Engineer: An arginine just after a proline, near the start of a helix, stands out in this site on large ribosomal subunit protein uL29 from Planctomycetota. The binder is an antibody Fv, with its heavy (HC) and light (LC) chains each numbered sequentially.

Target: MIKKSELHKMKDEELVVEAKNLRQKLYELKSAAVTEKLENPRQLGNLRKDIARLLTEKRSRELKGASA

Starting design: VH: QVQLQQPGAELVMPGASVKLSCKASGYTFTSHFMHWVKQRPGEGLEWIGEIHVEFGLSNDNQKFKGKATLTVDKSSSTAYMQLSSLTSEDSAVYYCARGMDFDSYDGVLHYWGQGTSVTVSS VL: DIQMTQSPSSLSASLGGKVTITCKASQDIDDDLAWYQHKPGKGPRLLIHYAKKLNPGIPSRFSGSGSGRDYSFSISNLEPVDIATYYCLQAYLSDTFGAGTKLELK

Analyst: Every structure and binding change here is computed, not measured. The starting design, our first baseline, has no reliable predicted pose.

Engineer: Is HC Y105G + LC L93E worth pursuing for binding?

Analyst: Yes, it is predicted to bind far better and becomes the baseline. A pose emerges, with HC G105 in CDR-H3 grazing target R48 and K49, and LC E93 in CDR-L3 grazing target R42. Removing a bulky ring may make room, and an acid suits this basic surface, but their effects can't be separated.

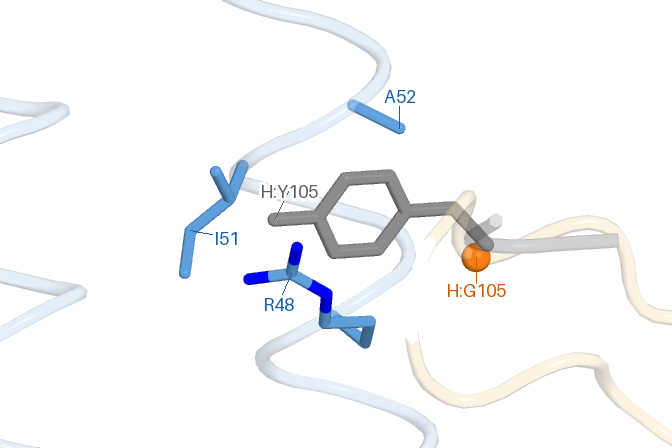
HC Y105G beside target R48, I51 and A52, with the old side chain gray, the new one orange and target residues blue. These views use one predicted model apiece and draw its polar contacts as dashes; only those that persist from model to model count as bonds in the text.

Engineer: Is HC G105T + LC D95Y a poorer binder than the baseline?

Analyst: Yes, far poorer in the prediction, with no dependable pose. Tyrosine cannot keep the salt bridge from LC D95 to target R42, and threonine adds a branched side chain near target R48. Either could be responsible.

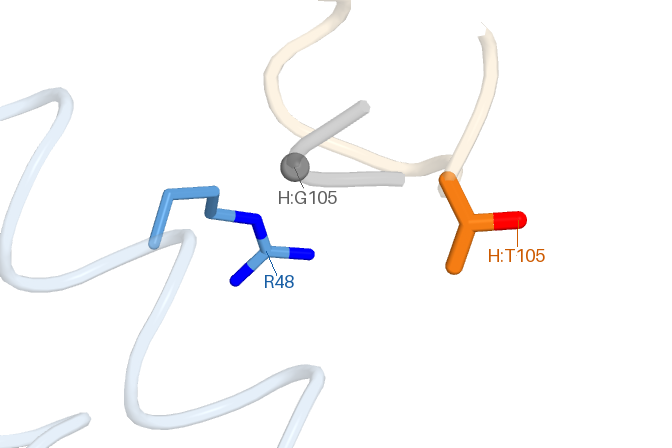
HC G105T near target R48.

Engineer: Determine whether binding rises after HC F33I + HC D103Y.

Analyst: No, predicted binding falls sharply, and the pose becomes uncertain. In the baseline, HC F33 in CDR-H1 rests on target P41, a favorable pairing of rings, and HC D103 has a backbone hydrogen bond with target R48. The pair removes both an aromatic contact and a charge suited to that arginine.

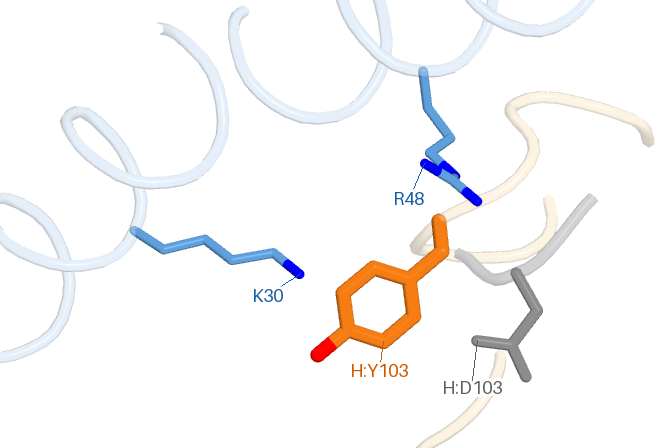
HC D103Y with target K30 and R48.

Engineer: Is binding lower or higher after HC S104Y?

Analyst: Much lower, as modelled. Serine and tyrosine alike only brush target A52, while neighboring HC D103 loses its hydrogen bond with target R48. I infer that the ring disturbs CDR-H3 without finding a surface of its own.

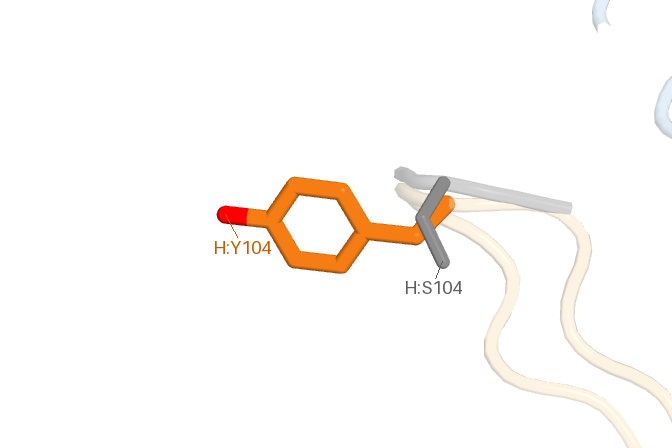
HC S104Y, with no target residue close enough to draw.

Engineer: Should I prioritize HC F33L + LC D28E when choosing which binders to make?

Analyst: No, expected binding drops steeply, and no clear pose remains. Leucine lacks the flat face that HC F33 offers target P41. LC D28 in CDR-L1 forms a salt bridge with target K3, and glutamate keeps the charge but lengthens the reach. Both look conservative, yet together they are poorly tolerated.

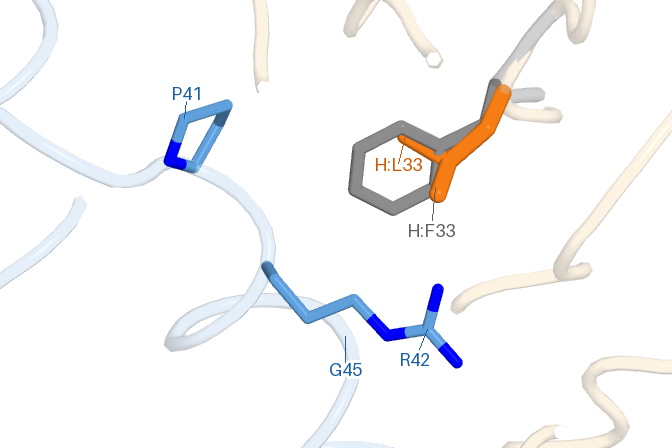
HC F33L with target P41, R42 and G45.

Engineer: True or false: HC H52Y would boost affinity for the target.

Analyst: False; predicted affinity goes down. The histidine in CDR-H2 lies against target P41 and L44, while tyrosine keeps only L44. HC E50 also loses contact with target R42, and HC F55 with L44, so the larger ring seems to unsettle its neighbors.

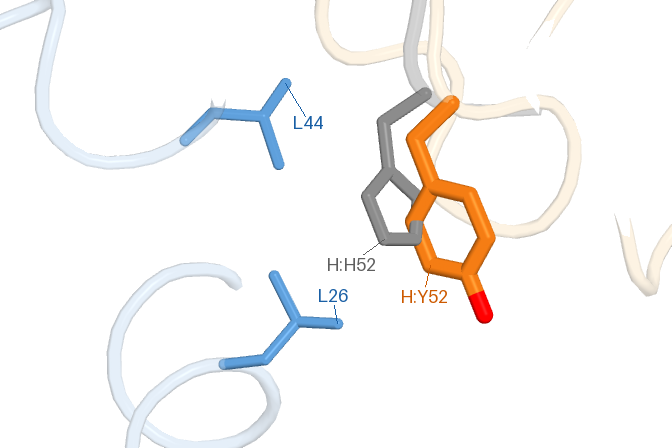
HC H52Y with target L26 and L44.

Engineer: Is HC D101L worth pursuing?

Analyst: No, it is predicted to bind far worse, without a trustworthy pose. HC D101 has no stable contact with the target, so contacts don't explain this. It may support the shape of CDR-H3 or contribute useful negative charge.

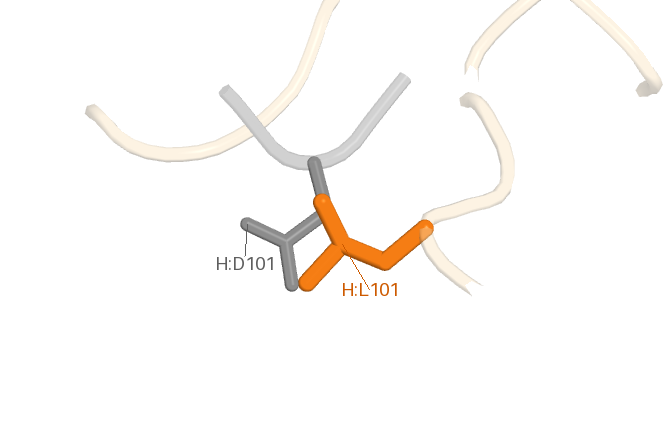
HC D101L, with no target residue within drawing range.

Engineer: Does HC F33H + LC Y92F make a poorer binder than the baseline?

Analyst: Yes, a much poorer one by prediction, and its placement is unresolved. Histidine puts a smaller, more polar ring where HC F33 meets target P41. LC Y92, which lies against target M1, loses its hydroxyl. I can't assign the loss to either alone.

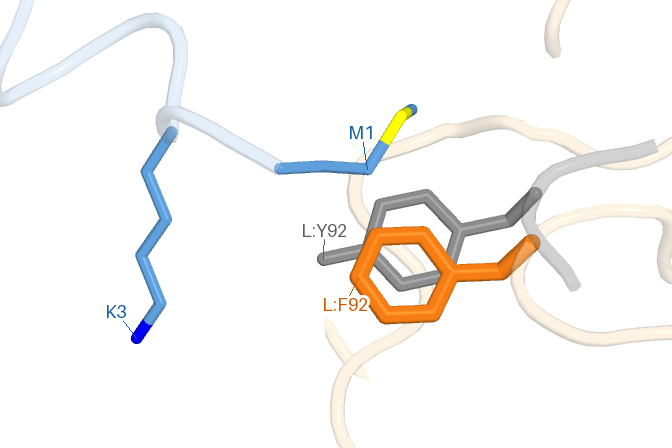
LC Y92F with target M1 and K3.

Engineer: Does binding rise after HC F33I + HC F102D?

Analyst: No, computed binding falls a long way. HC I33 still touches target P41 and adds R42, but HC D102 loses the backbone hydrogen bond that F102 makes with target R48. CDR-H2 rearranges too: HC F55 leaves target K30 and V34 for L38, and HC H52 leaves L44. The new contacts apparently don't compensate.

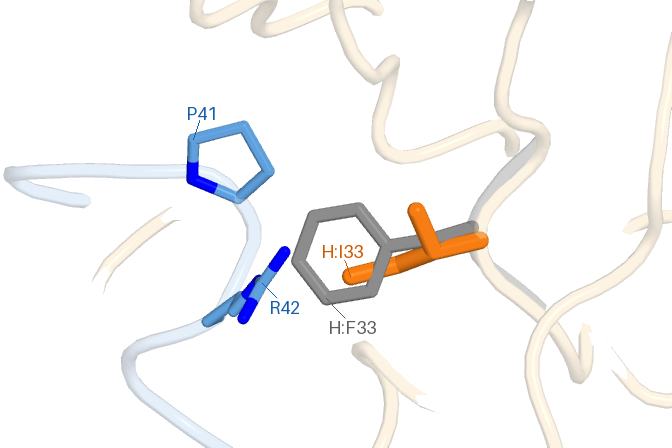
HC F33I with target P41 and R42.

Engineer: Is binding lower or higher with HC F55E + LC D28N?

Analyst: Far lower in the prediction, with no settled pose. HC F55 covers target A33, V34, L44 and K30, a largely nonpolar patch that probably suits glutamate badly despite the lysine. Asparagine also removes the charge that pairs LC D28 with target K3.

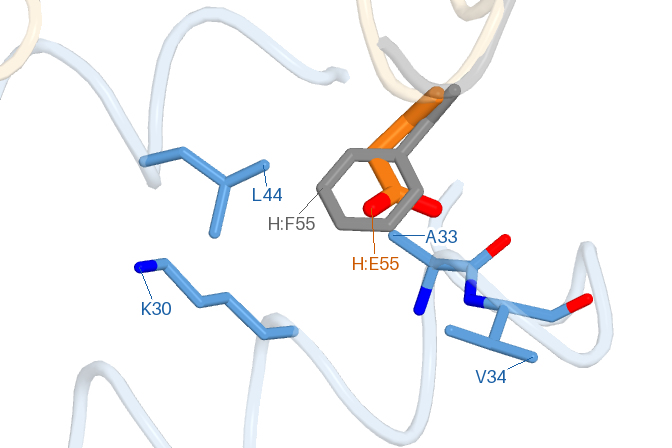
HC F55E with target K30, A33, V34 and L44.

Engineer: Should I prioritize HC F55Y + LC Y92W?

Analyst: Yes, predicted binding rises, and this becomes the baseline. HC Y55 keeps an aromatic ring on the same target patch of K30, A33, V34 and L44. LC W92 keeps target M1 and extends to K3. The broader ring may cover more of the target's N-terminus, though either substitution could supply the gain.

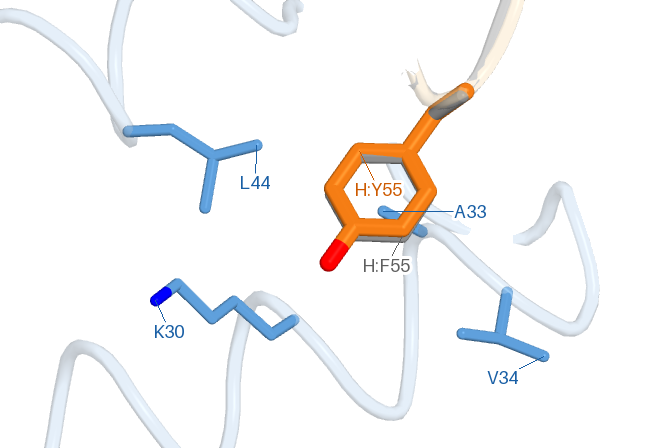
HC F55Y with target K30, A33, V34 and L44.

Engineer: True or false: LC A91S would boost affinity.

Analyst: True, modelled affinity goes up, and the substitution joins the baseline. Alanine and serine have the same backbone hydrogen bonds with target R42 and K49, so the contacts don't account for it. The hydroxyl may steady CDR-L3 in these polar surroundings.

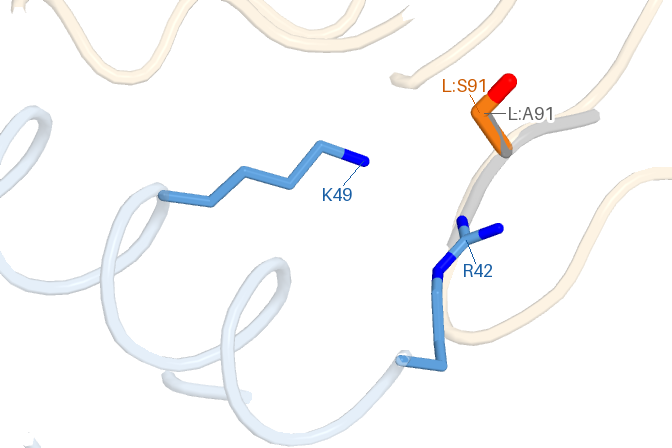
LC A91S with target R42 and K49.

Engineer: Is HC D103K + LC D95T worth pursuing for binding?

Analyst: No, it is expected to bind worse. HC D103 has no lasting target contact in this baseline, and lysine brings a positive charge to the edge of target R48. LC T95 reduces the salt bridge with target R42 to a hydrogen bond. HC H52 gains target P41, but LC E93 lets go of M1. Losing acids against a basic site is a plausible cause.

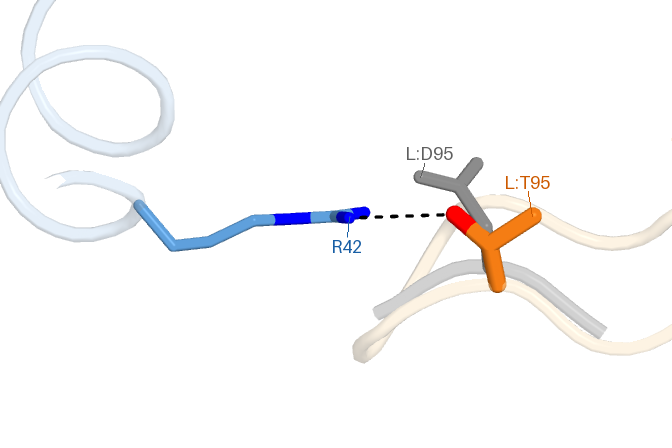
LC D95T with target R42.

Engineer: Is HC H52Y + HC S104Y a poorer binder than the baseline?

Analyst: Yes, predicted to be far poorer. HC Y52 adds target P41 to its L44 contact, and HC F102 also reaches L44, but HC Y55 loses it. HC Y104 gives up serine's light touch on target A52. Each substitution was unfavorable alone, and the extra bulk again seems to displace neighbors.

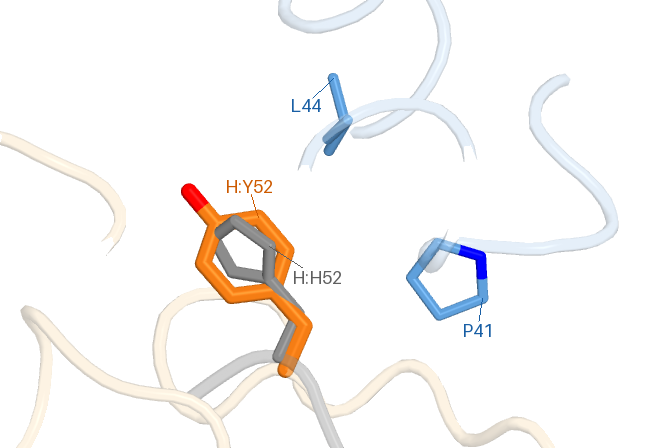
HC H52Y with target P41 and L44.

Engineer: Determine whether binding rises after LC D28T + LC D31S.

Analyst: No, it falls in the prediction. These CDR-L1 aspartates form salt bridges with target K3 and K4, respectively. LC T28 merely skims K3, and LC S31 holds no steady contact. Neutral hydroxyls appear to be poor replacements for charges facing these lysines.

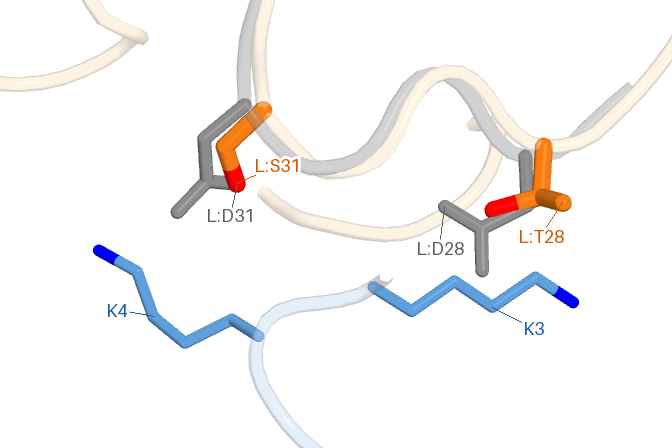
LC D28T + LC D31S with target K3 and K4.

Engineer: Is binding lower or higher after HC F33D + HC H52Y?

Analyst: Lower, as computed, and the pose shifts. HC D33 trades contact with target P41 for a salt bridge to R48, while HC Y52 touches target G45 as well as L44. LC D1 picks up target R42, but HC E50 loses its bridge to that arginine, and HC Y55 comes off target A33 and V34. New charge pairs don't seem to repay the disrupted arrangement.

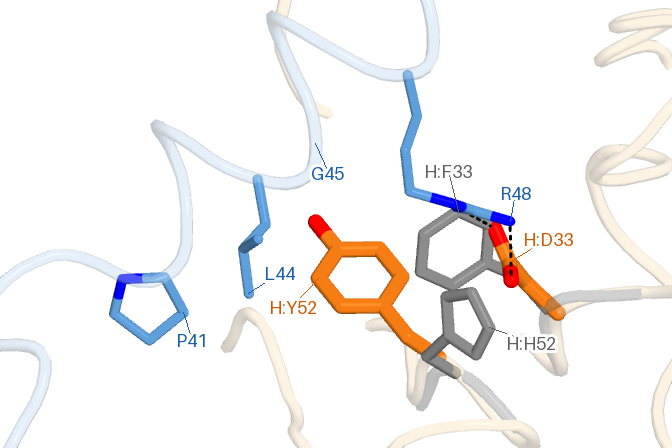
HC F33D + HC H52Y with target P41, L44, G45 and R48.

Engineer: Should I prioritize LC S91A + LC W92Y?

Analyst: No, predicted binding falls. Both restore starting residues. LC A91 keeps the backbone hydrogen bonds with target R42 and K49, but LC Y92 holds target M1 without reaching K3. LC E93 loses target M1, though HC H52 gains P41. This fits the earlier advantage of serine, without isolating the tryptophan's share.

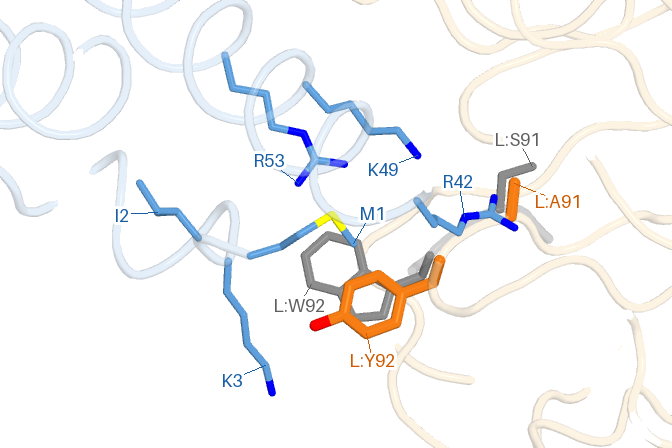
LC S91A + LC W92Y with target M1, I2, K3, R42, K49 and R53.

Engineer: Which design is best overall?

Analyst: The one carrying HC F55Y + HC Y105G + LC A91S + LC Y92W + LC L93E. It is predicted to bind far better than the start, with moderate confidence in the interface.

Final design: VH: QVQLQQPGAELVMPGASVKLSCKASGYTFTSHFMHWVKQRPGEGLEWIGEIHVEYGLSNDNQKFKGKATLTVDKSSSTAYMQLSSLTSEDSAVYYCARGMDFDSGDGVLHYWGQGTSVTVSS VL: DIQMTQSPSSLSASLGGKVTITCKASQDIDDDLAWYQHKPGKGPRLLIHYAKKLNPGIPSRFSGSGSGRDYSFSISNLEPVDIATYYCLQSWESDTFGAGTKLELK

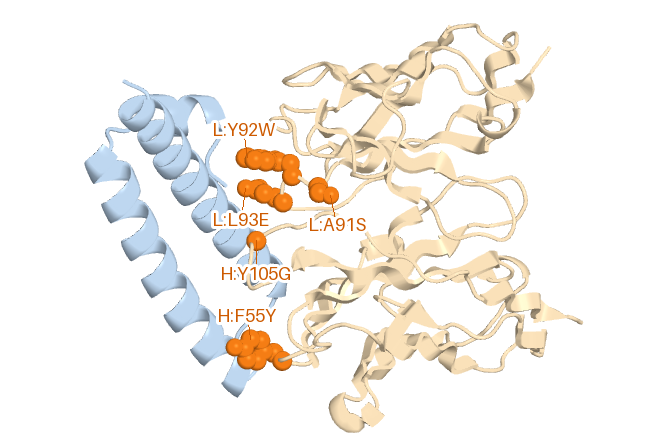
The final complex, with the target pale blue, the binder pale orange and side chains that differ from the start as orange spheres.

Engineer: What does this target want from a binder?

Analyst: The predictions favor acids facing its basic residues. LC D28 pairs with target K3, LC D31 with K4, LC D30 with R53 and LC D32 with K49. Target R42 is a hub, with salt bridges from HC E50 and LC D95 and backbone hydrogen bonds involving LC S91 and S94.

They also favor aromatic rings on the nonpolar surfaces: HC F33 on target P41, HC Y55 over A33, V34 and L44, and LC W92 on M1 and K3, with LC E93 also holding M1. In CDR-H3, HC M100 lies on target G45, R48 and K49, and HC F102 has a backbone hydrogen bond with R48. The favored loop keeps HC D101 and stays small at HC S104 and G105.

Avoid tyrosine at HC 52 or 104 and leucine at HC 101, each unfavorable alone in the predictions. Be wary of removing the interface acids or replacing the phenyl-type rings at HC 33 and 55, though that evidence comes from paired substitutions.